The target was the zinc finger Ogr/Delta-type domain-containing protein from Pseudomonadaceae.

Target sequence: MRIKCTSCGHKGRIGSREEVTTQYVKLYCQCLDAGCGHTWVANLVYSHTLRESARKVGTLESELFDRLRVMPIEQQQEILASLGKQASA

Starting antibody Fv, numbered sequentially along each chain: VH: QVQLVQSGAEVKKPGSSVKVSCKASGYTFTGDYIHWVRQAPGQGLEWMGEIEPGSGDADYNQRFKGRVTITADESTSTAYMELSSLRSEDTAVYYCARSPLEGTDYFDIWGQGTLVTVSS VL: DIVMTQTPLSLSVTPGQPASISCRSSQSLYVPYLNTFLHWYLQKPGQSPQLLIYEVSNRASGVPDRFSGSGSGTDFTLKISRVEAEDVGVYYCMQDIYLPPTFGQGTKLEIK

Backbone model:
């Protein structure tokens, strides 16, 4: 993929990359204009989630508490008494 | 299989234009660059330009002084190179080739070539 | 434009003997933290060019291990440890560090 040189505005490219973590990648870039010769490091970083992954495991506790809150008190007491393996629905 | 198939040979008069096609198959057309390289009889290879098919963004070798135009049609997976104001020196085989969209531009797949003969 | 100069321009080799082709760039192809974008192509008689070696020393898919590439900076070499009849053709180096990409003049390899 071509990118723009940050020094002269001509086309540049990502020449190589170094994955430090899945959320932080160093990009080693160069200008494609021989007369400029600029090279730089850009960082590709995770910013924030827009939509949670469907594969999240830790939401089980939150879902359980939400479901319990809307149940009649007798049902809440039955579930707490039989508390076992937790699964989301 | 990945391949680039070019249009047939052409005979042209000086001052006219030629448009060579390059149809891609066996891969995602917008996933790679398409380059044009020519070879005059008995001579070496000369890069003419490139296009990013998805955006239509093209770059040209300035030696052709704006005589070359490279385009792409995503719907037919076909790239085109048009060379105008033809001269006898433009007699050559014209190749299309692909390269990765990221990283280095090595040409891993080449078309079969299209001979363009410019004579009066 | 970066000028790529190949030597020799023509090479005649007895089958089974080694061959060596030199490629020199008019300026260094070294950029820190980047691979060196120097590639080799073979154009067999009557055929399109085909990728032989990419990024100095990496063989393309299907290329025999008798082909090897080396070099850095401005000086690069393609070696064939034992030339075979199928190796005849014209060898081109190409730089792709700056636009426009440029090729060497070619080295024609023939069998004696």
């Amino acid at each position: 993929m071509r990118i723009k040189c940050t020094s002269c505005g001509h086309k540049g490219r990502i020449g190589s990359r170094e994955e430090v973590t899945t959320q932080y990648v160093k990009l080693y870039c160069q200008c494609l204009d021989a007369g400029c010769g600029h090279t730089w490091v850009a960082n590709l970083v995770y910013s924030h989630t827009l939509r949670e992954s469907a594969r999240k495991v830790g939401t089980l506790e939150s879902e359980l508490f939400d479901r319990l809150r809307v149940m009649p008190i007798e049902q809440q007491q039955e579930i707490l008494a039989s508390l076992g393996k937790q699964a989301s629905a | 299989q990945v391949q680039l198939v070019q249009s047939g040979a052409e005979v042209k008069k000086p001052g006219s234009s030629v448009k060579v096609s390059c149809k891609a198959s066996g891969y995602t057309f917008t996933g790679d660059y398409i380059h044009w390289v020519r070879q005059a009889p008995g001579q070496g290879l000369e890069w003419m330009g490139e296009i990013e098919p998805g955006s239509g963004d093209a770059d040209y070798n300035q030696r052709f002084k704006g005589r070359v135009t490279i385009t792409a049609d995503e719907s037919t997976s076909t790239a085109y190179m048009e060379l105008s104001s033809l001269r006898s020196e433009d007699t050559a085989v014209y190749y299309c080739a692909r390269s990765p969209l990221e990283g280095t531009d090595y040409f891993d797949i080449w078309g079969q070539g299209t001979l363009v003969t410019v004579s009066s | 434009d970066i000028v790529m100069t190949q030597t020799p321009l023509s090479l005649s080799v007895t089958p089974g003997q080694p061959a060596s082709i030199s490629c020199r760039s008019s300026q260094s192809l070294y950029v820190p933290y980047l691979n060196t974008f120097l590639h080799w192509y073979l154009q067999k008689p009557g055929q399109s060019p085909q990728l032989l070696i990419y990024e100095v020393s990496n063989r393309a898919s299907g290329v025999p291990d008798r082909f090897s590439g080396s070099g850095s900076g401005t000086d690069f070499t393609l070696k064939i440890s034992r030339v075979e009849a199928e190796d005849v053709g014209v060898y081109y180096c190409m730089q792709d560090i700056y636009l426009p990409p440029t090729f060497g003049q070619g080295t024609k390899l023939e069998i004696k």

All structures and outcomes were computed predictions, with nothing measured in the lab.

## Variant 1

Heavy E102L replaced a CDR-H3 glutamate that only grazed the target's Met1. Predicted binding was unchanged. Leucine settled against Met1, apparently to little benefit, and the starting design remained the parent.

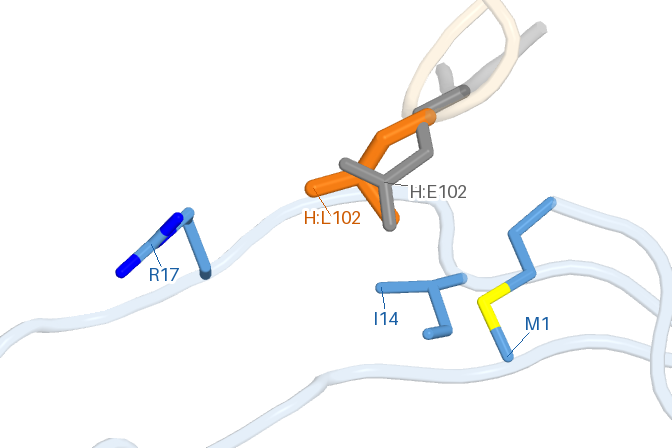
Heavy E102L is shown with the old side chain in gray, the new one in orange, and target Met1, Ile14 and Arg17 in blue. Dashes in these pictures mark polar contacts in a single prediction; the text counts only contacts that most of the models share.

## Variant 2

Light I97V shortened a CDR-L3 isoleucine that lay against target Gln30 and hydrogen-bonded to it through its own backbone. Predicted binding improved, making this the new parent. Valine kept that bond and added a backbone bond to target Arg13, while light Val31 now touched Gln30. The smaller side chain probably let the loops sit closer.

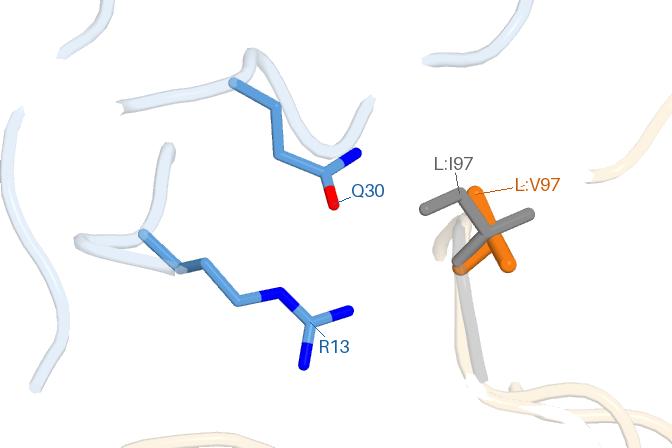
Light I97V is shown with target Arg13 and Gln30.

## Variant 3

Heavy Y33Q+D57W came with light Y33L. Heavy Tyr33, in CDR-H1, had lain against target Arg2 and bonded to its backbone, and heavy Asp57, in CDR-H2, had formed a salt bridge with target Lys11. Light Tyr33, in CDR-L1, had contacted target Ser16 and Tyr28.

Predicted binding was reduced. Glutamine made no lasting contact, tryptophan touched Arg2 and Lys11 without balancing their charges, and leucine retained only Tyr28. Heavy Asp105 also lost its salt bridge to Arg2. Poorer pairing of these basic residues was a plausible cause, though no edit was isolated.

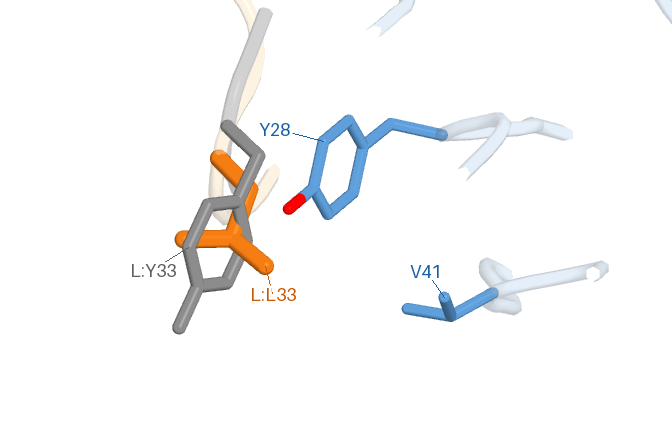
Light Y33L is shown with target Tyr28 and Val41.

## Variant 4

Light Y33V replaced the tyrosine that rested on target Tyr28 and made a backbone hydrogen bond to target Ser16. This left predicted binding unchanged, and the parent stayed. Valine lost the bond but still reached Tyr28, suggesting that a small hydrophobic group sufficed.

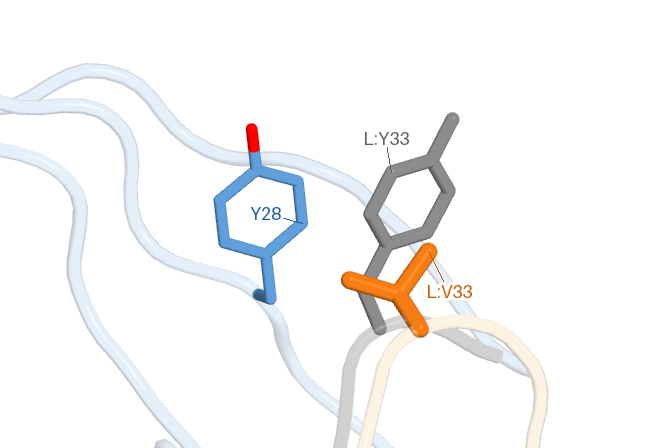
Light Y33V is shown with target Tyr28.

## Variant 5

Heavy D57P+G103S was combined with light Y98F. Asp57 had paired with target Lys11, and Gly103, in CDR-H3, had skimmed target Met1 and Arg13 through Gly15. Tyr98, in CDR-L3, had covered the target loop of Leu32, Asp33 and Ala34.

The combination reduced predicted binding. Serine touched Gly15, but proline scarcely reached Lys11 and phenylalanine held only Ala34. Either the missing salt bridge or the thinner loop coverage could have been responsible.

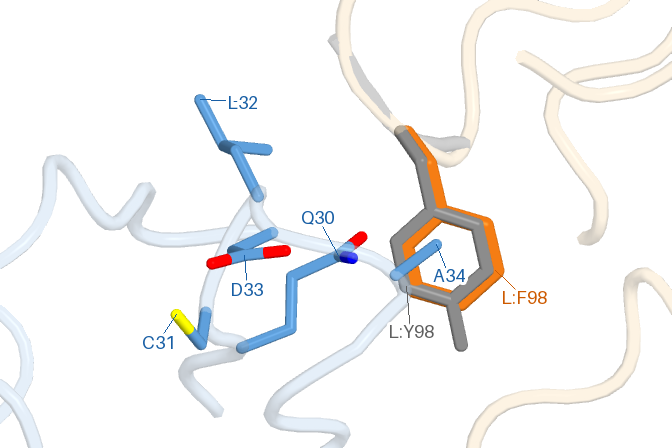
Light Y98F is shown with target Gln30 through Ala34.

## Variant 6

Light Y33V+L34N+L99Y spanned CDR-L1 and CDR-L3. Tyr33 had contacted target Ser16 and Tyr28, and Leu34 had lain across the target's strand residues Gly15, Ser16, Tyr28 and Gln30. Leu99 had held target Leu32 by packing and a bond between backbones.

Predicted binding was unchanged, and the edits were not kept. Valine touched target Tyr28 and Thr39, asparagine touched Gly15 and bonded to Gln30, and tyrosine added a hydrogen bond to target Arg2. New polar contacts may have offset lost packing.

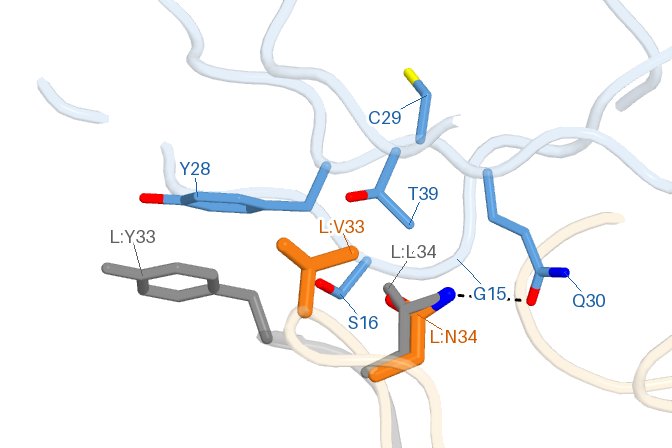
Light Y33V+L34N is shown with target Gly15, Ser16, Tyr28, Gln30 and Thr39.

## Variant 7

Heavy E50R+D57K accompanied light Y98K+L99Y. The CDR-H2 acids Glu50 and Asp57 had formed salt bridges with target Arg2 and Lys11, respectively, while Tyr98 and Leu99 had held the target's Leu32 loop.

Predicted binding was greatly reduced, and the complex could not be modelled reliably. The likeliest reason was repulsion, since positive side chains had replaced the partners of positive target residues.

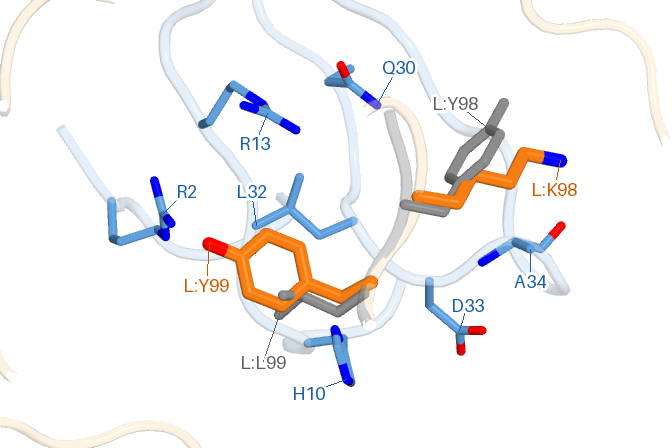
Light Y98K+L99Y is laid onto the parent's pose beside target Arg2, Arg13, Leu32, Asp33 and Ala34.

## Variant 8

Heavy E50W joined light Q27M+D96Q+Y98W. Glu50 had paired with target Arg2, and Asp96, in CDR-L3, with target Arg13. Gln27, in CDR-L1, had brushed Ala34 in the target loop that Tyr98 covered.

Together they reduced predicted binding. Heavy Trp50 lay against Arg2 and light Gln96 kept a backbone bond to Arg13, but neither could form a salt bridge. Light Met27 touched Ala34, and light Trp98 traded target Leu32 for Gly37. The added packing apparently could not make up for these losses.

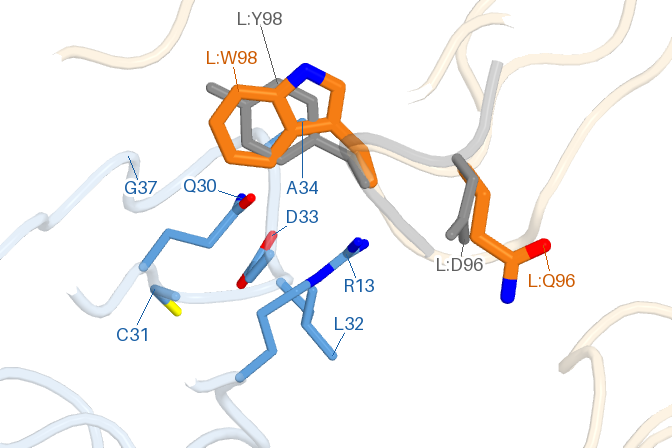
Light D96Q+Y98W is shown with target Arg13, Leu32, Asp33, Ala34 and Gly37.

## Variant 9

Heavy G103E put an acid where glycine had only skimmed target Met1 and Arg13 through Gly15. Predicted binding stayed the same, as did the parent. Glutamate touched Gly15 and formed a salt bridge with target Arg17, perhaps gaining no more than it cost to desolvate and order the side chain.

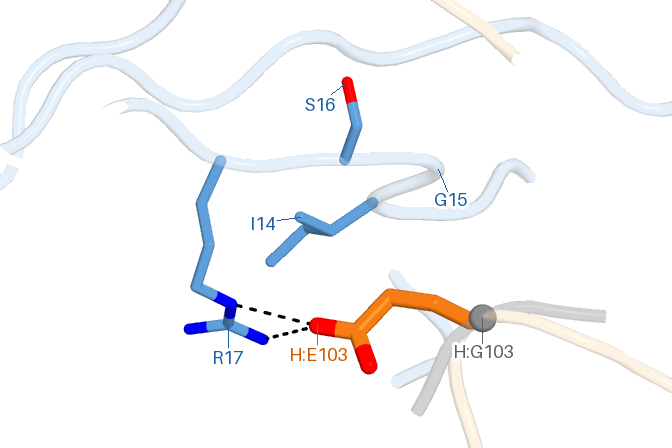
Heavy G103E is shown with target Ile14 through Arg17.

## Variant 10

Heavy D57W+D59Y was made with light F37Q+Y98L. Both CDR-H2 aspartates had paired with target Lys11. Phe37, in CDR-L1, had leaned on target Arg13, and Tyr98 on the target's Leu32 loop.

Predicted binding was sharply reduced, leaving no trustworthy arrangement to inspect. Removing Lys11's acidic partners along with aromatic packing probably took away too much support at once.

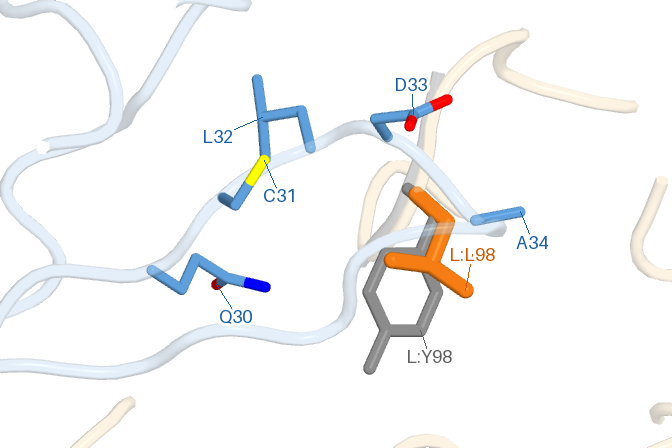
Light Y98L is shown with target Gln30 through Ala34.

## Variant 11

Heavy E50N+S55N came with light L34N. Glu50 had paired with target Arg2, while Ser55, also in CDR-H2, had no lasting contact. Leu34 had covered target Gly15, Ser16, Tyr28 and Gln30.

Predicted binding improved, and all three edits passed into the parent. Light Asn34 stayed against Gly15 and hydrogen-bonded to Ser16's side chain and backbone, as an amide beside a strand readily can. Heavy Asn50 hardly reached Arg2, but heavy Asp59 took over the salt bridge and heavy Tyr33 bonded to the arginine. Heavy Asn55 remained out of contact. The gain may have come from either rearranged region.

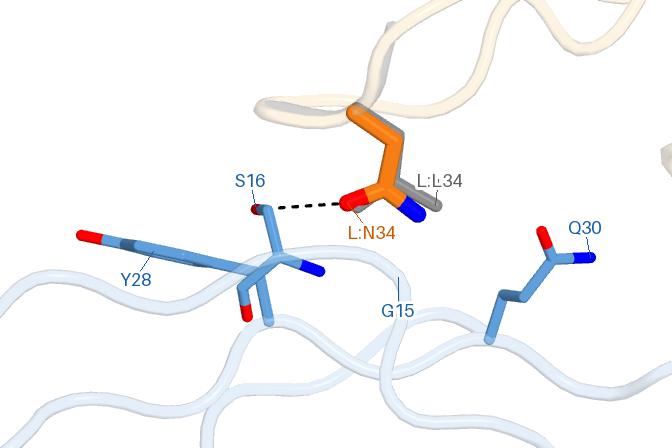
Light L34N is shown with target Gly15, Ser16, Tyr28 and Gln30.

## Variant 12

Light L99Y replaced the leucine that touched target Leu32 and shared a backbone bond with it. Predicted binding was unchanged, so the parent stood. Tyrosine preserved those contacts and bonded to target Arg2, but heavy Asp59 lost its bridge to that arginine, possibly an even exchange.

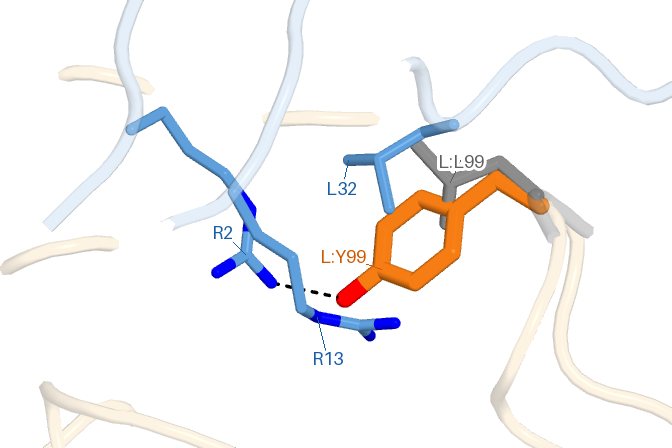
Light L99Y is shown with target Arg2, Arg13 and Leu32.

## Variant 13

Heavy D32H changed a CDR-H1 aspartate with no persistent target contact. Predicted binding did not shift, and the edit was dropped. Histidine found no partner either, which probably explained the result.

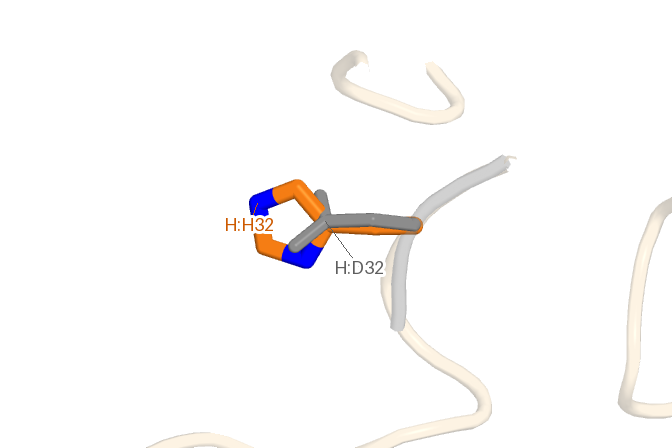
Heavy D32H is shown, with no target residue near enough to draw.

## Variant 14

Light Y98G removed the side chain covering target Leu32, Asp33 and Ala34. Predicted binding was reduced. Glycine merely brushed Leu32, and a new backbone bond between heavy Gly103 and target Ile14 apparently could not replace the ring's packing.

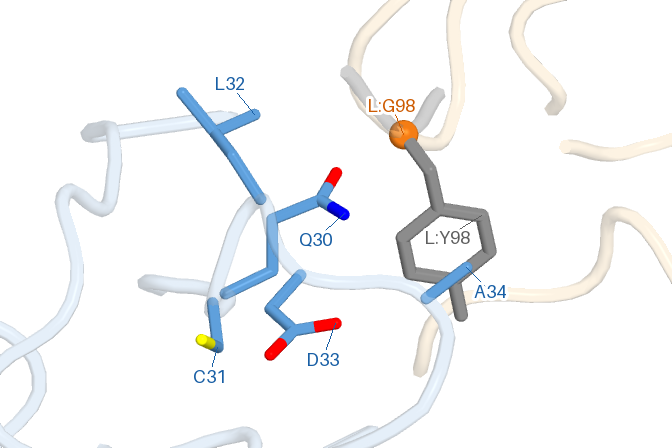
Light Y98G is shown with target Gln30 through Ala34.

## Variant 15

Light Y98N put a small amide in place of the same ring over target Leu32 through Ala34. The edit reduced predicted binding. Asparagine reached only Ala34, suggesting that polarity could not substitute for tyrosine's reach.

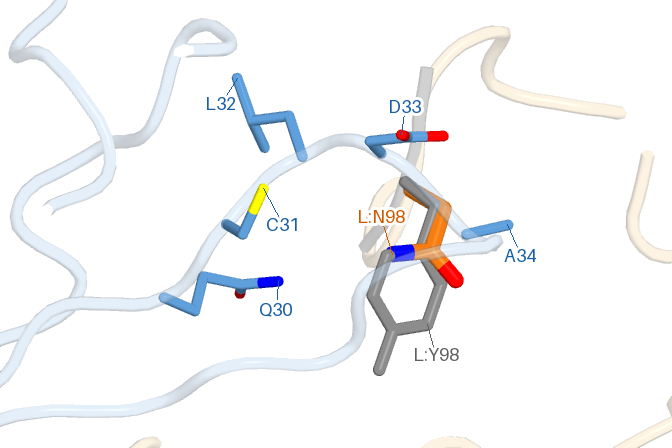
Light Y98N is shown with target Gln30 through Ala34.

## Variant 16

Heavy H35D+T104S was combined with light Y33V+L99Y. His35, in CDR-H1, and Thr104, in CDR-H3, had made no lasting target contact. Light Tyr33 had contacted target Ser16 and Tyr28, and Leu99 had held target Leu32.

Predicted binding improved, and this variant became the parent. Valine kept Tyr28, while tyrosine kept Leu32 and bonded to target Arg2, this time with the heavy Asp59 bridge intact. Heavy Tyr33, Asp59 and Glu102 gained packing against target Arg2, Lys11 and Ile14, respectively. Each light edit had been neutral alone in an earlier parent, and neither new heavy residue steadily touched the target, so an indirect or combined effect seemed likely.

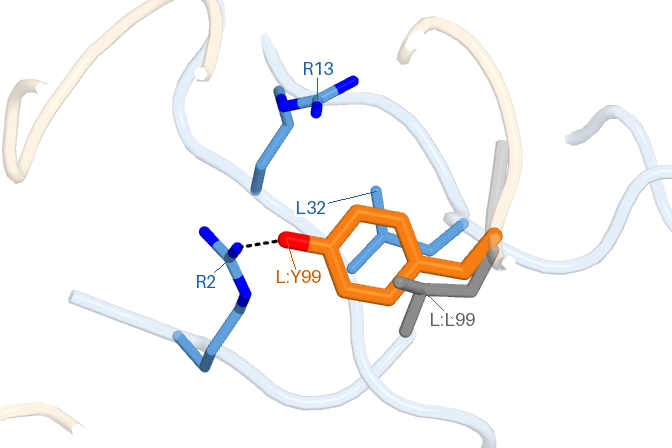
Light L99Y is shown with target Arg2, Arg13 and Leu32.

## Variant 17

Heavy E52D accompanied light N34F+Y98N. Glu52, in CDR-H2, had grazed target Met1 and Arg2. Asn34 had touched target Gly15 and bonded to Ser16 and the Tyr28 backbone, and Tyr98 had covered the target's Leu32 loop.

Predicted binding was greatly reduced. Heavy Asp52 fell out of contact, light Phe34 replaced hydrogen bonds with packing on target Gly15 and Tyr28 through Gln30, and light Asn98 held only target Ala34. Heavy Asp105 also lost its bridge to Arg2. Y98N alone had cost less in the previous parent, so the other edits probably added to the damage.

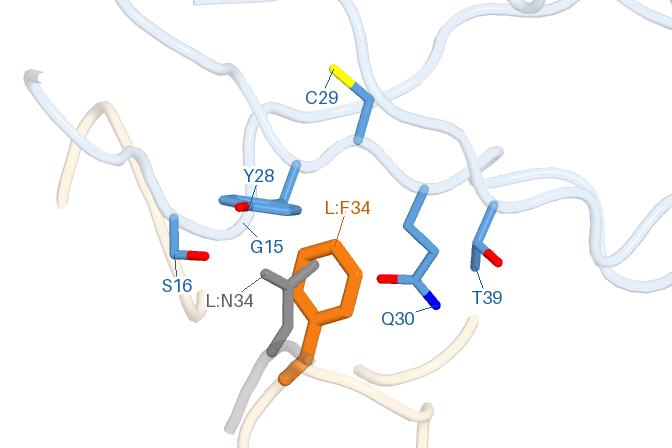
Light N34F is shown with target Gly15, Ser16, Tyr28, Cys29 and Gln30.

## What the predictions favored

Variant 16 was the best design, with predicted binding greatly improved over the start. It carried heavy H35D+E50N+S55N+T104S and light Y33V+L34N+I97V+L99Y.

Final sequence: VH: QVQLVQSGAEVKKPGSSVKVSCKASGYTFTGDYIDWVRQAPGQGLEWMGNIEPGNGDADYNQRFKGRVTITADESTSTAYMELSSLRSEDTAVYYCARSPLEGSDYFDIWGQGTLVTVSS VL: DIVMTQTPLSLSVTPGQPASISCRSSQSLYVPVNNTFLHWYLQKPGQSPQLLIYEVSNRASGVPDRFSGSGSGTDFTLKISRVEAEDVGVYYCMQDVYYPPTFGQGTKLEIK

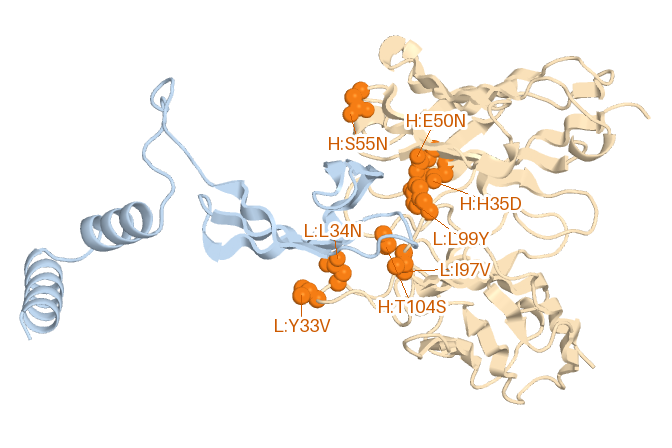
The final complex is shown with the target in pale blue, the binder in pale orange, and side chains that differ from the start as orange spheres.

The predictions favored acidic partners for the target's basic residues: heavy Asp57 and Asp59 for Lys11, heavy Asp59 and Asp105 for Arg2, and light Asp96 and heavy Asp105 for Arg13. Aromatics flanked the arginines, with heavy Tyr33 and light Tyr99 at Arg2 and light Phe37 at Arg13. Backbone bonds from heavy Leu101 and Gly103 and light Val97 and Tyr99 secured the CDR3 loops.

On the light chain, they favored compact valine at 97 and tyrosine at 98, spanning the target's Leu32 loop. Light Asn34 suited the target strands, although its contribution was never isolated. Light 33 and 99 and heavy 102 and 103 tolerated change, and heavy Glu50 appeared dispensable when another acid took over at Arg2.

The clearest thing to avoid was shrinking light Tyr98, and every variant that replaced it had reduced predicted binding. The predictions also disfavored reversing the acids facing target Arg2 and Lys11 or exchanging them for aromatics, though that evidence came only from combined edits.